# Fitting a Nanobody to a DUF7352 Domain

How can one binding surface suit both greasy strands and a neighbouring acidic loop? Nonpolar side chains favor burial, while carboxylates and backbone amides need new partners when they lose water. That is the problem posed by this site on a DUF7352 domain-containing protein from Bacteroidales.

Target sequence: MKRIFKYSLEILDRQEVELPAGAKILSVQAQNGLPQIWAMVDDSQVKTDMVHIRIIGTGYEIPDADSLEYIGTVQLINGECVFHVFKEVDHGKQSDQD

Starting nanobody: DVQLVESGGGLVQAGGSLRLSCAASGFTFSSYMMYWGRQAPGKGREWVSGITSEGTMIYYASSVKGRFTISRDNAKNTLYLQMNNLKPEDTALYYCATTVRINKRQGETIEYWGQGTQVTVSS

In silico complex, binder last:
């Protein structure tokens, strides 16, 4: 059965989130001072995928932009900290594959 | 138990400099964004500066940009604030803070901050 679950992120440049296989990331918003993603998942799915998340601030360079899929932008501390959240696209360009 | 202990405050003349330190314990310091806030007498708390867990993204309030420098040493579990060209309006109790997730399922968080260190800038 398809359901939408919330997954908390840390404020890290790079992190991995374990999601049920085939999960579709829908959006990101800030809640209680941390980024959260919502994903549509199959609640009967027993296999998982590791989703690689990138968090990038406004004005910072993104040399690998072609390998990133935008999820959304969150504002923390009343807009003082703006973070753009991306999923890395699995094209074999991940740092541990070469 | 999370503990944040600030030090390095004091009395300084306008135009002077101070370096604040925040010693952290009781959590995985390198996994959390850290920030400095301040509270002047009779005023609400003001956010000053923040630094991401790996130190790659840094933010400043407009009132301190170009004068203050935030940094962290994850090996020593210590957050720093170098304050240059201090002004009387910088007079405040300075505290470090972080937001820690306590319940991944429900997304519950707690904000921790230290007791603070007093900075007084004379004109």
């Amino acid at each position: 059965m398809k359901r939408i679950f919330k997954y908390s992120l840390e404020i890290l440049d790079r992190q991995e989130v374990e999601l049920p296989a085939g999960a579709k990331i829908l959006s990101v918003q800030a809640q209680n001072g941390l980024p959260q993603i919502w994903a549509m998942v199959d609640d009967s799915q027993v296999k998982t995928d590791m989703v690689h998340i990138r968090i990038i601030g406004t004005g910072y360079e993104i040399p690998d932009a072609d390998s990133l899929e935008y999820i959304g932008t969150v504002q923390l501390i009343n807009g003082e900290c703006v973070f753009h959240v991306f999923k890395e696209v699995d094209h074999g360009k991940q740092s541990d594959q070469d | 138990d999370v503990q944040l202990v600030e030090s390095g405050g004091g009395l300084v003349q306008a135009g002077g400099s101070l370096r604040l330190s925040c010693a952290a314990s009781g959590f995985t310091f390198s996994s959390y964004m850290m920030y400095w806030g301040r509270q002047a007498p009779g005023k609400g708390r003001e956010w000053v500066s923040g630094i991401t867990s790996e130190g790659t993204m840094i933010y400043y309030a407009s009132s301190v940009k170009g004068r203050f420098t935030i940094s962290r040493d994850n090996a020593k579990n210590t957050l720093y604030l170098q304050m240059n060209n201090l002004k009387p309006e910088d007079t405040a109790l300075y505290y470090c803070a972080t937001t820690v997730r306590i319940n991944k399922r429900q997304g519950e968080t707690i904000e921790y901050w230290g007791q603070g260190t007093q900075v007084t800038v004379s004109s």

Every structure and effect on binding here comes from computation, not experiment. Each round modifies the incumbent, the best design so far, and is compared with it. Numbering is sequential along each chain rather than by an antibody scheme, and residues belong to the nanobody unless marked as the target's.

## Round 1: M33G, T52Y, T99L

What happens with a substitution in each CDR: M33G, T52Y and T99L?

Prediction: The variant ranks far lower, with no reliable pose. In the incumbent, Met33 and Thr52 both rest against target Phe83, while Thr99 grazes target Asn32. Glycine may leave a cavity and tyrosine may crowd the site, but their effects cannot be separated.

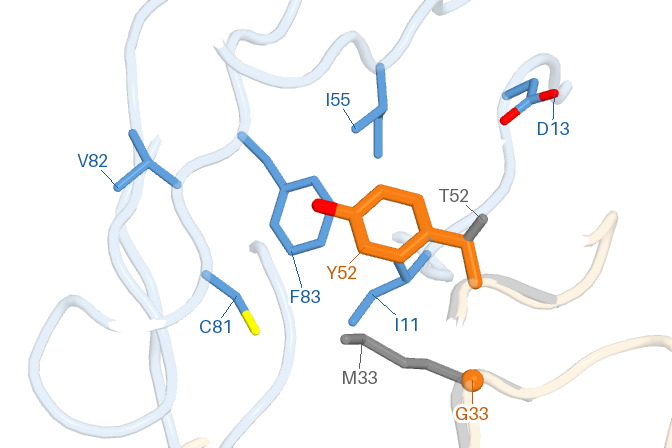
T52Y and M33G, overlaid on the earlier pose near target Ile11 and Phe83, with old side chains gray, new ones orange and target residues blue. Each close-up shows one of several predicted models, with close polar atoms joined by dashes; the discussion ignores those that don't recur across predictions.

## Round 2: I58L, Q106G

How about I58L in CDR2 with Q106G in CDR3?

Prediction: The modelled interface improves, and both are carried forward. Leu58 keeps the backbone hydrogen bond to target Tyr60, and Gly106 gives up only a marginal contact. Arg101 exchanges its bond to the backbone of target Ser8 for bonds to that side chain and the target's Leu9 backbone, so the benefit may be indirect.

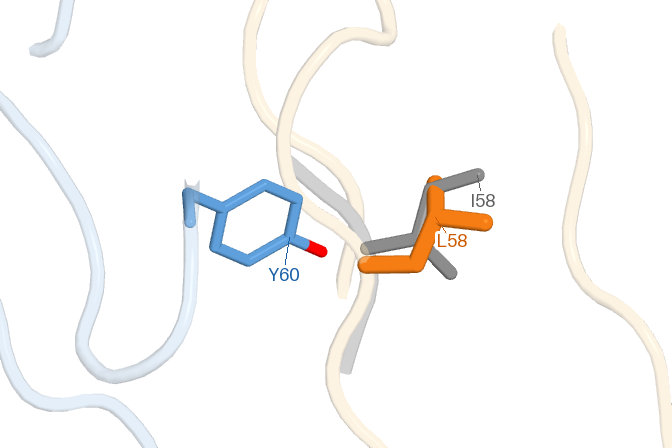
I58L beside target Tyr60.

## Round 3: K104R

Does K104R, which preserves a CDR3 charge, matter?

Prediction: It is predicted to impair binding severely. Neither side chain holds the target steadily, so local contacts offer no explanation. Elsewhere, Thr52 leaves target Phe83, and Arg101 loses its bond to target Leu9.

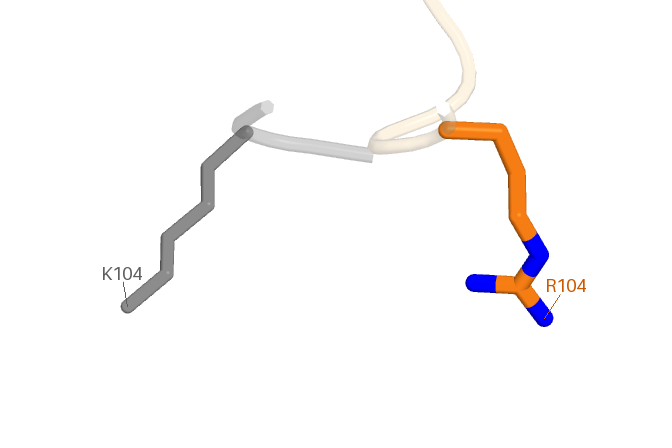
K104R, with the old binder overlaid on the new pose.

## Round 4: T56S, L58F

What do T56S and L58F do to CDR2?

Prediction: The modelled interface deteriorates sharply, leaving no trustworthy pose. The incumbent's Thr56 packs against and hydrogen-bonds to target Asp13. Serine keeps the hydroxyl but drops a methyl, while Phe58 adds bulk; either could be responsible.

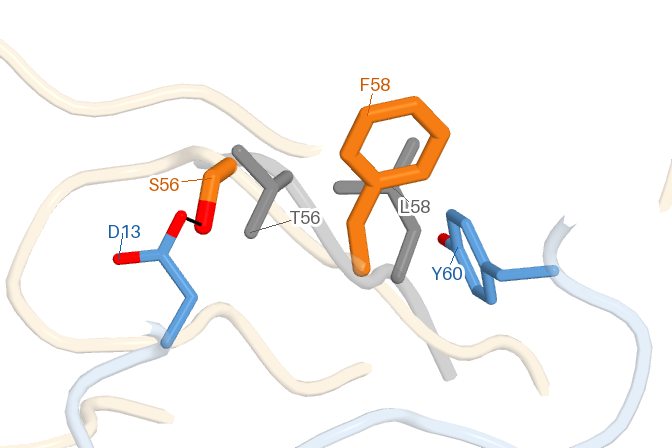
T56S and L58F near target Asp13 and Tyr60.

## Round 5: R101I, G106R

Suppose R101I and G106R relocate an arginine within CDR3?

Prediction: This pair ranks lower. Ile101 still touches target Leu34 but loses arginine's hydrogen bonds and its salt bridge to target Glu10. Arg106 finds no lasting partner in return.

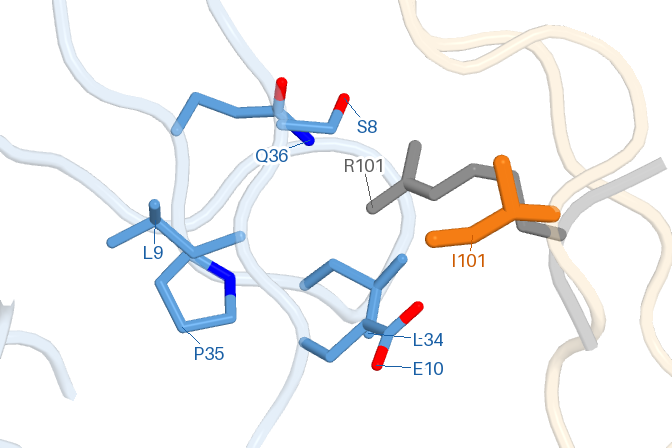
R101I near target Ser8, Glu10 and Leu34.

## Round 6: Y59S, T109S

What follows from two serines, Y59S in CDR2 and T109S in CDR3?

Prediction: The design ranks far lower and cannot be placed confidently. The incumbent's Tyr59 covers target Cys81 and Phe83, and Thr109 meets target Asn32 and Leu34. Smaller side chains probably sacrifice some of that packing.

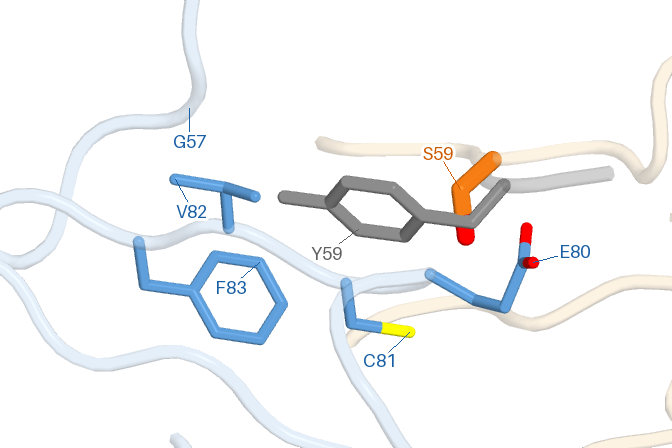
Y59S near target Cys81, Val82 and Phe83.

## Round 7: L58Y

How does L58Y fare alone?

Prediction: Predicted binding is greatly impaired, and no dependable pose emerges. Leu58 bonds to target Tyr60 through its backbone, which tyrosine could also do. The ring itself may therefore fit poorly.

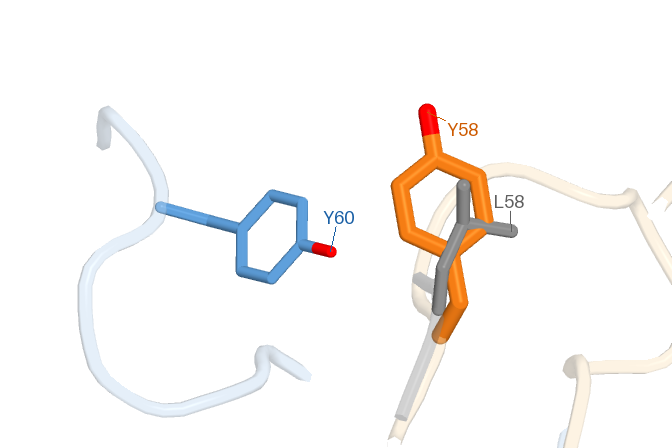
L58Y overlaid on the earlier pose beside target Tyr60.

## Round 8: Y35I

What if Y35I trades a CDR1 ring for a branched chain?

Prediction: The modelled interface deteriorates. Tyr35 lies against target Ile77, whereas isoleucine only brushes it. Being nonpolar seems insufficient without the reach.

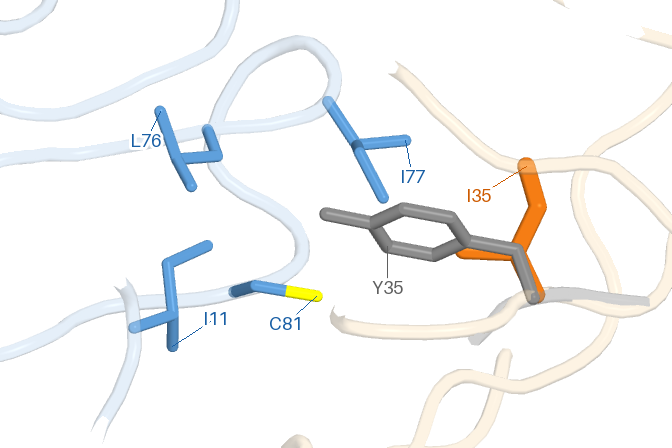
Y35I near target Ile77 and Cys81.

## Round 9: T52K, L58K, Y59P

How does CDR2 respond to T52K, L58K and Y59P?

Prediction: The variant ranks much lower, its placement uncertain. Lys52 puts a charge where threonine meets target Phe83, Lys58 adds another, and Pro59 removes an aromatic ring while constraining the backbone. Any of these could contribute.

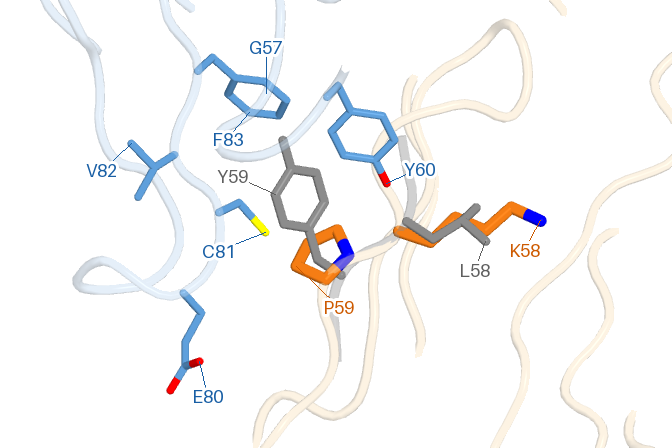
Y59P and L58K overlaid on the earlier pose near target Tyr60 and Phe83.

## Round 10: L58W, T109L

And two larger side chains, L58W and T109L?

Prediction: They are predicted to impair binding heavily, with no credible pose. Leucine lacks the hydroxyl of Thr109, a residue that bonds to the backbone of target Asn32. Tryptophan may share tyrosine's difficulty at position 58.

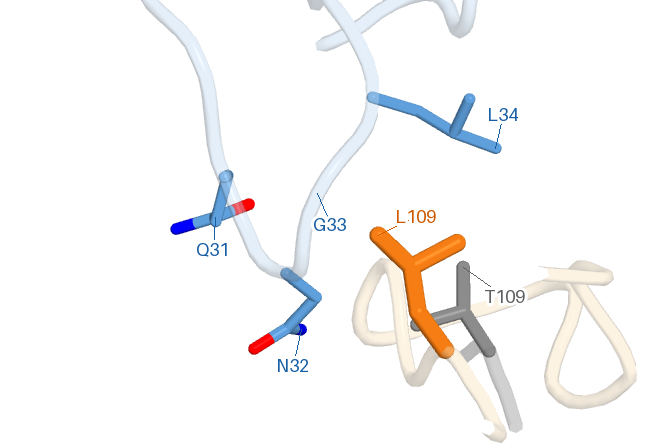
T109L overlaid on the earlier pose near target Asn32 and Leu34.

## Round 11: R101I

What does R101I do by itself?

Prediction: It ranks lower. Isoleucine packs against target Ser8, Glu10 and Leu34, and Lys104 gains a backbone bond to that serine. These gains apparently do not repay the lost salt bridge and the contacts surrendered by Leu58 and Thr109.

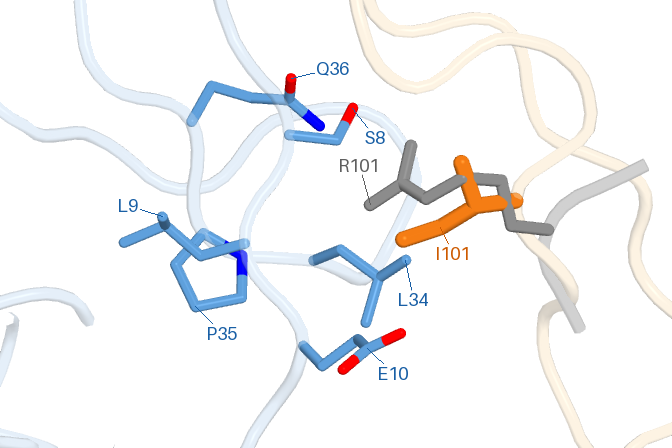
R101I beside target Ser8, Glu10 and Leu34.

## Round 12: R101V

Where does R101V, one carbon smaller, land?

Prediction: It ranks far below the incumbent, without a settled pose. Valine cannot reproduce arginine's polar contacts and presumably offers less packing than isoleucine.

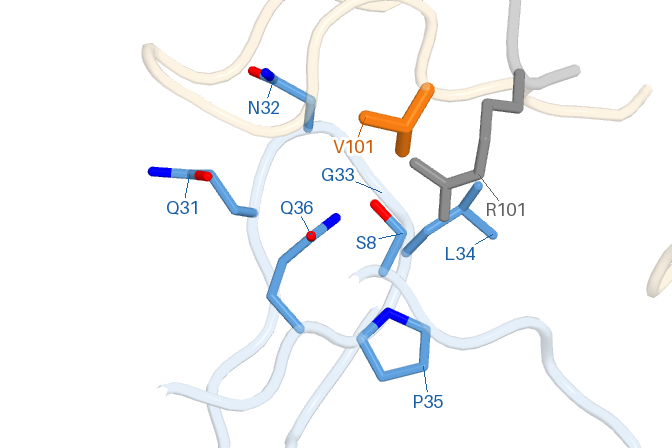
R101V overlaid on the earlier pose near target Ser8 and Leu34.

## Round 13: R101T

What about R101T, with valine's shape but a hydroxyl?

Prediction: The modelled interface deteriorates. Thr101 hydrogen-bonds to target Glu10, which seems only a partial replacement for arginine's salt bridge, hydrogen bonds and packing.

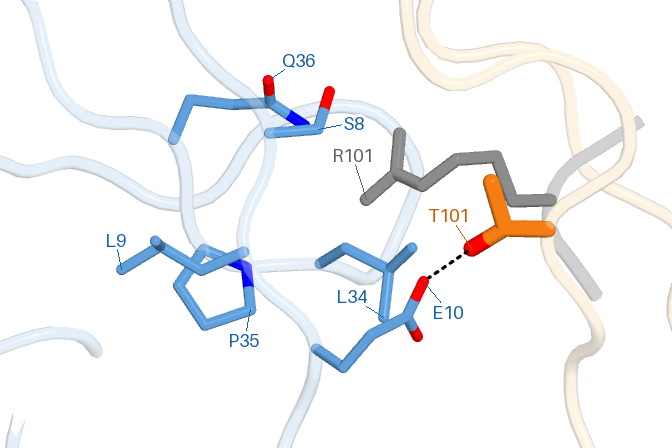
R101T near target Glu10 and Leu34.

## Round 14: S31R, R101I, K104R

What happens when S31R in CDR1 joins R101I and K104R?

Prediction: Binding is predicted to improve, and all three enter the incumbent. Where Ser31 only skims target Leu12, Arg31 forms a salt bridge with target Glu10. Arg104 bridges to the same glutamate, lies against target Tyr7 and pairs backbones with target Ser8. Ile101 packs along target Ser8, Leu9, Glu10 and Leu34, though Leu58 and Thr109 lose contacts.

R101I and K104R each rank lower alone. Perhaps isoleucine suits position 101 once other arginines satisfy the glutamate, but no single substitution can claim the credit.

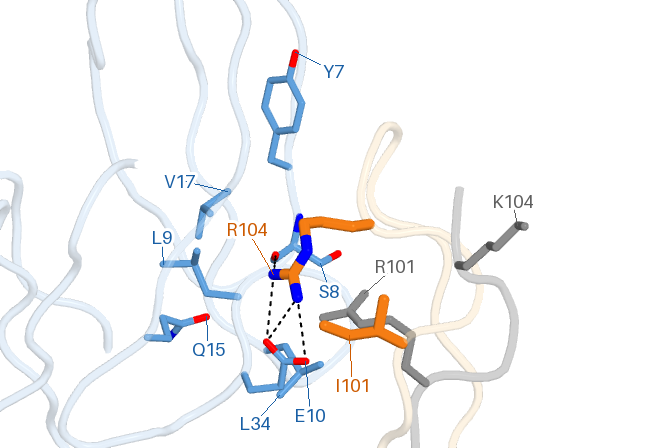
R101I and K104R near target Tyr7, Ser8, Glu10 and Leu34.

## Round 15: R105W, G107T

How does CDR3 take R105W and G107T?

Prediction: The ranking falls steeply. Arg105 lies against target Phe5 and Tyr7, whereas tryptophan merely grazes target Ser8. Thr107, like glycine, makes only glancing contact. Arg31 and Tyr32 also lose packing against target Glu10, suggesting a wider disturbance.

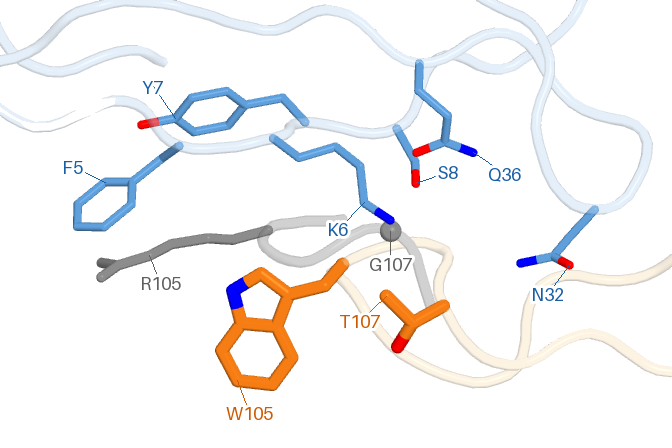
R105W and G107T near target Phe5, Tyr7 and Asn32.

## Round 16: R31N, S53A, T109S

What comes of trimming three side chains through R31N, S53A and T109S?

Prediction: Predicted binding is essentially unchanged, so the incumbent stays. Asn31 loses the salt bridge, Ala53 the hydrogen bonds to target Ile11, and Ser109 the bond to target Asn32. Arg104 gains packing against target Val17, but the contacts do not readily explain the tie.

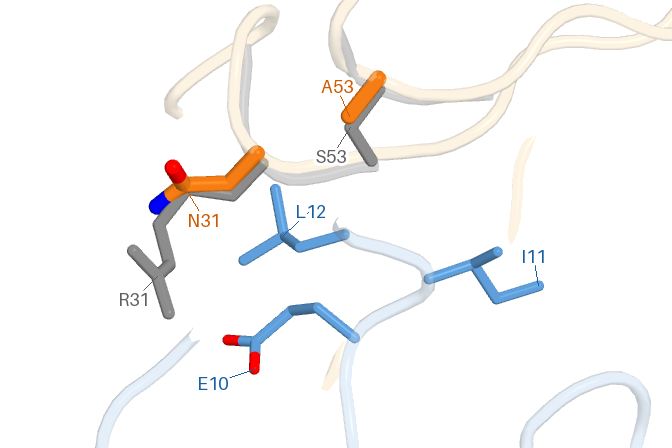
S53A and R31N near target Glu10, Ile11 and Leu12.

## Round 17: S53G

What if S53G removes a CDR2 side chain altogether?

Prediction: The variant ranks higher and becomes the incumbent. Gly53 retains the backbone pairing with target Ile11 while shedding serine's other hydrogen bond and its packing against target Leu12. No new contact explains the gain; glycine may let the backbone sit with less strain.

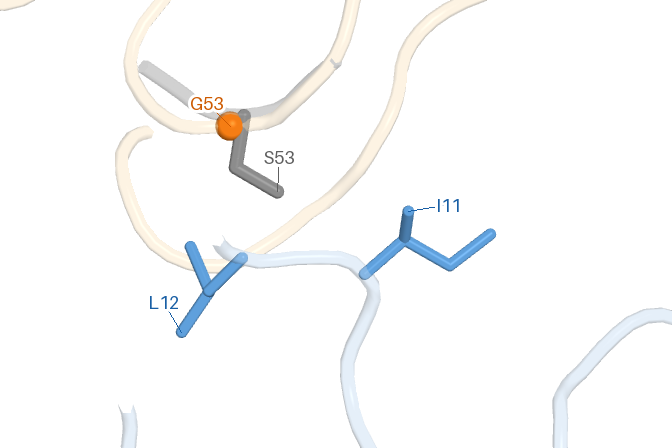
S53G beside target Ile11 and Leu12.

## Round 18: R31V, M33Y

How do R31V and M33Y play out in CDR1?

Prediction: The modelled interface deteriorates greatly. Val31 touches target Glu10 without pairing its charge, and Arg104 loses its salt bridge too. Tyr33 keeps target Ile11 but loses target Phe83, as does Thr52. A rigid ring may fit here less well than flexible methionine, though neither substitution is isolated.

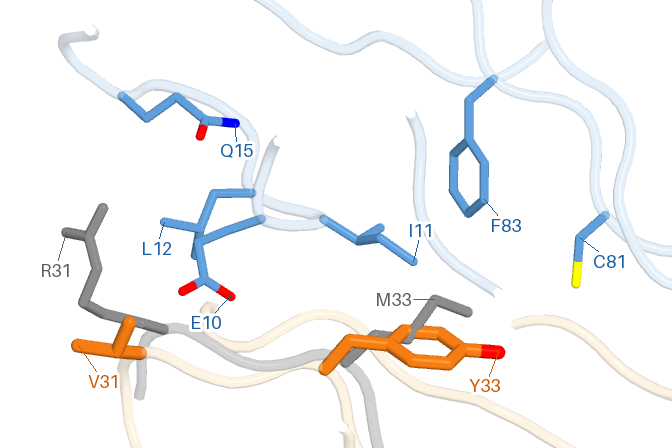
R31V and M33Y near target Glu10, Ile11 and Phe83.

## What this target wants

The best design is that of round 17. It carries S31R, S53G, I58L, R101I, K104R and Q106G, ranks far above the start, and has a confidently predicted interface.

Its sequence: DVQLVESGGGLVQAGGSLRLSCAASGFTFSRYMMYWGRQAPGKGREWVSGITGEGTMLYYASSVKGRFTISRDNAKNTLYLQMNNLKPEDTALYYCATTVIINRRGGETIEYWGQGTQVTVSS

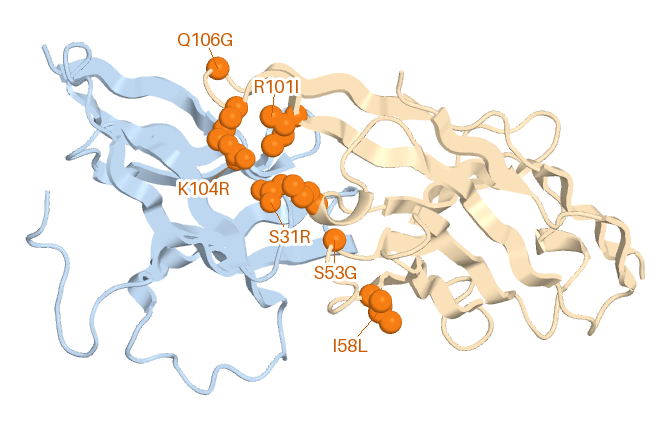
The whole final complex, with the target pale blue, the binder pale orange and side chains that differ from the start as orange spheres.

The predictions favor nonpolar and aromatic coverage of target Ile11, Ile77, Cys81 and Phe83, supplied by Met33, Tyr35, Trp47, Thr52, Met57 and Tyr59. Along the acidic loop, they favor Arg31 and Arg104 pairing with target Glu10 in combination with Ile101 packing beside it, although Arg31 appears replaceable in some settings. Thr56 offers a hydrogen bond to target Asp13, and the long Arg105 covers target Phe5 and Tyr7. Gly53, Arg104 and Gly106 provide backbone pairing.

They disfavor an aromatic ring at position 58, a shorter side chain at 35, and removing Arg101 without another positive partner for target Glu10. Replacing Met33, Tyr59 or Arg105 also looks risky, though that evidence comes only from combined substitutions. Above all, the predictions favor judging side chains in context, since a substitution that ranks lower alone can belong to a combination that ranks higher.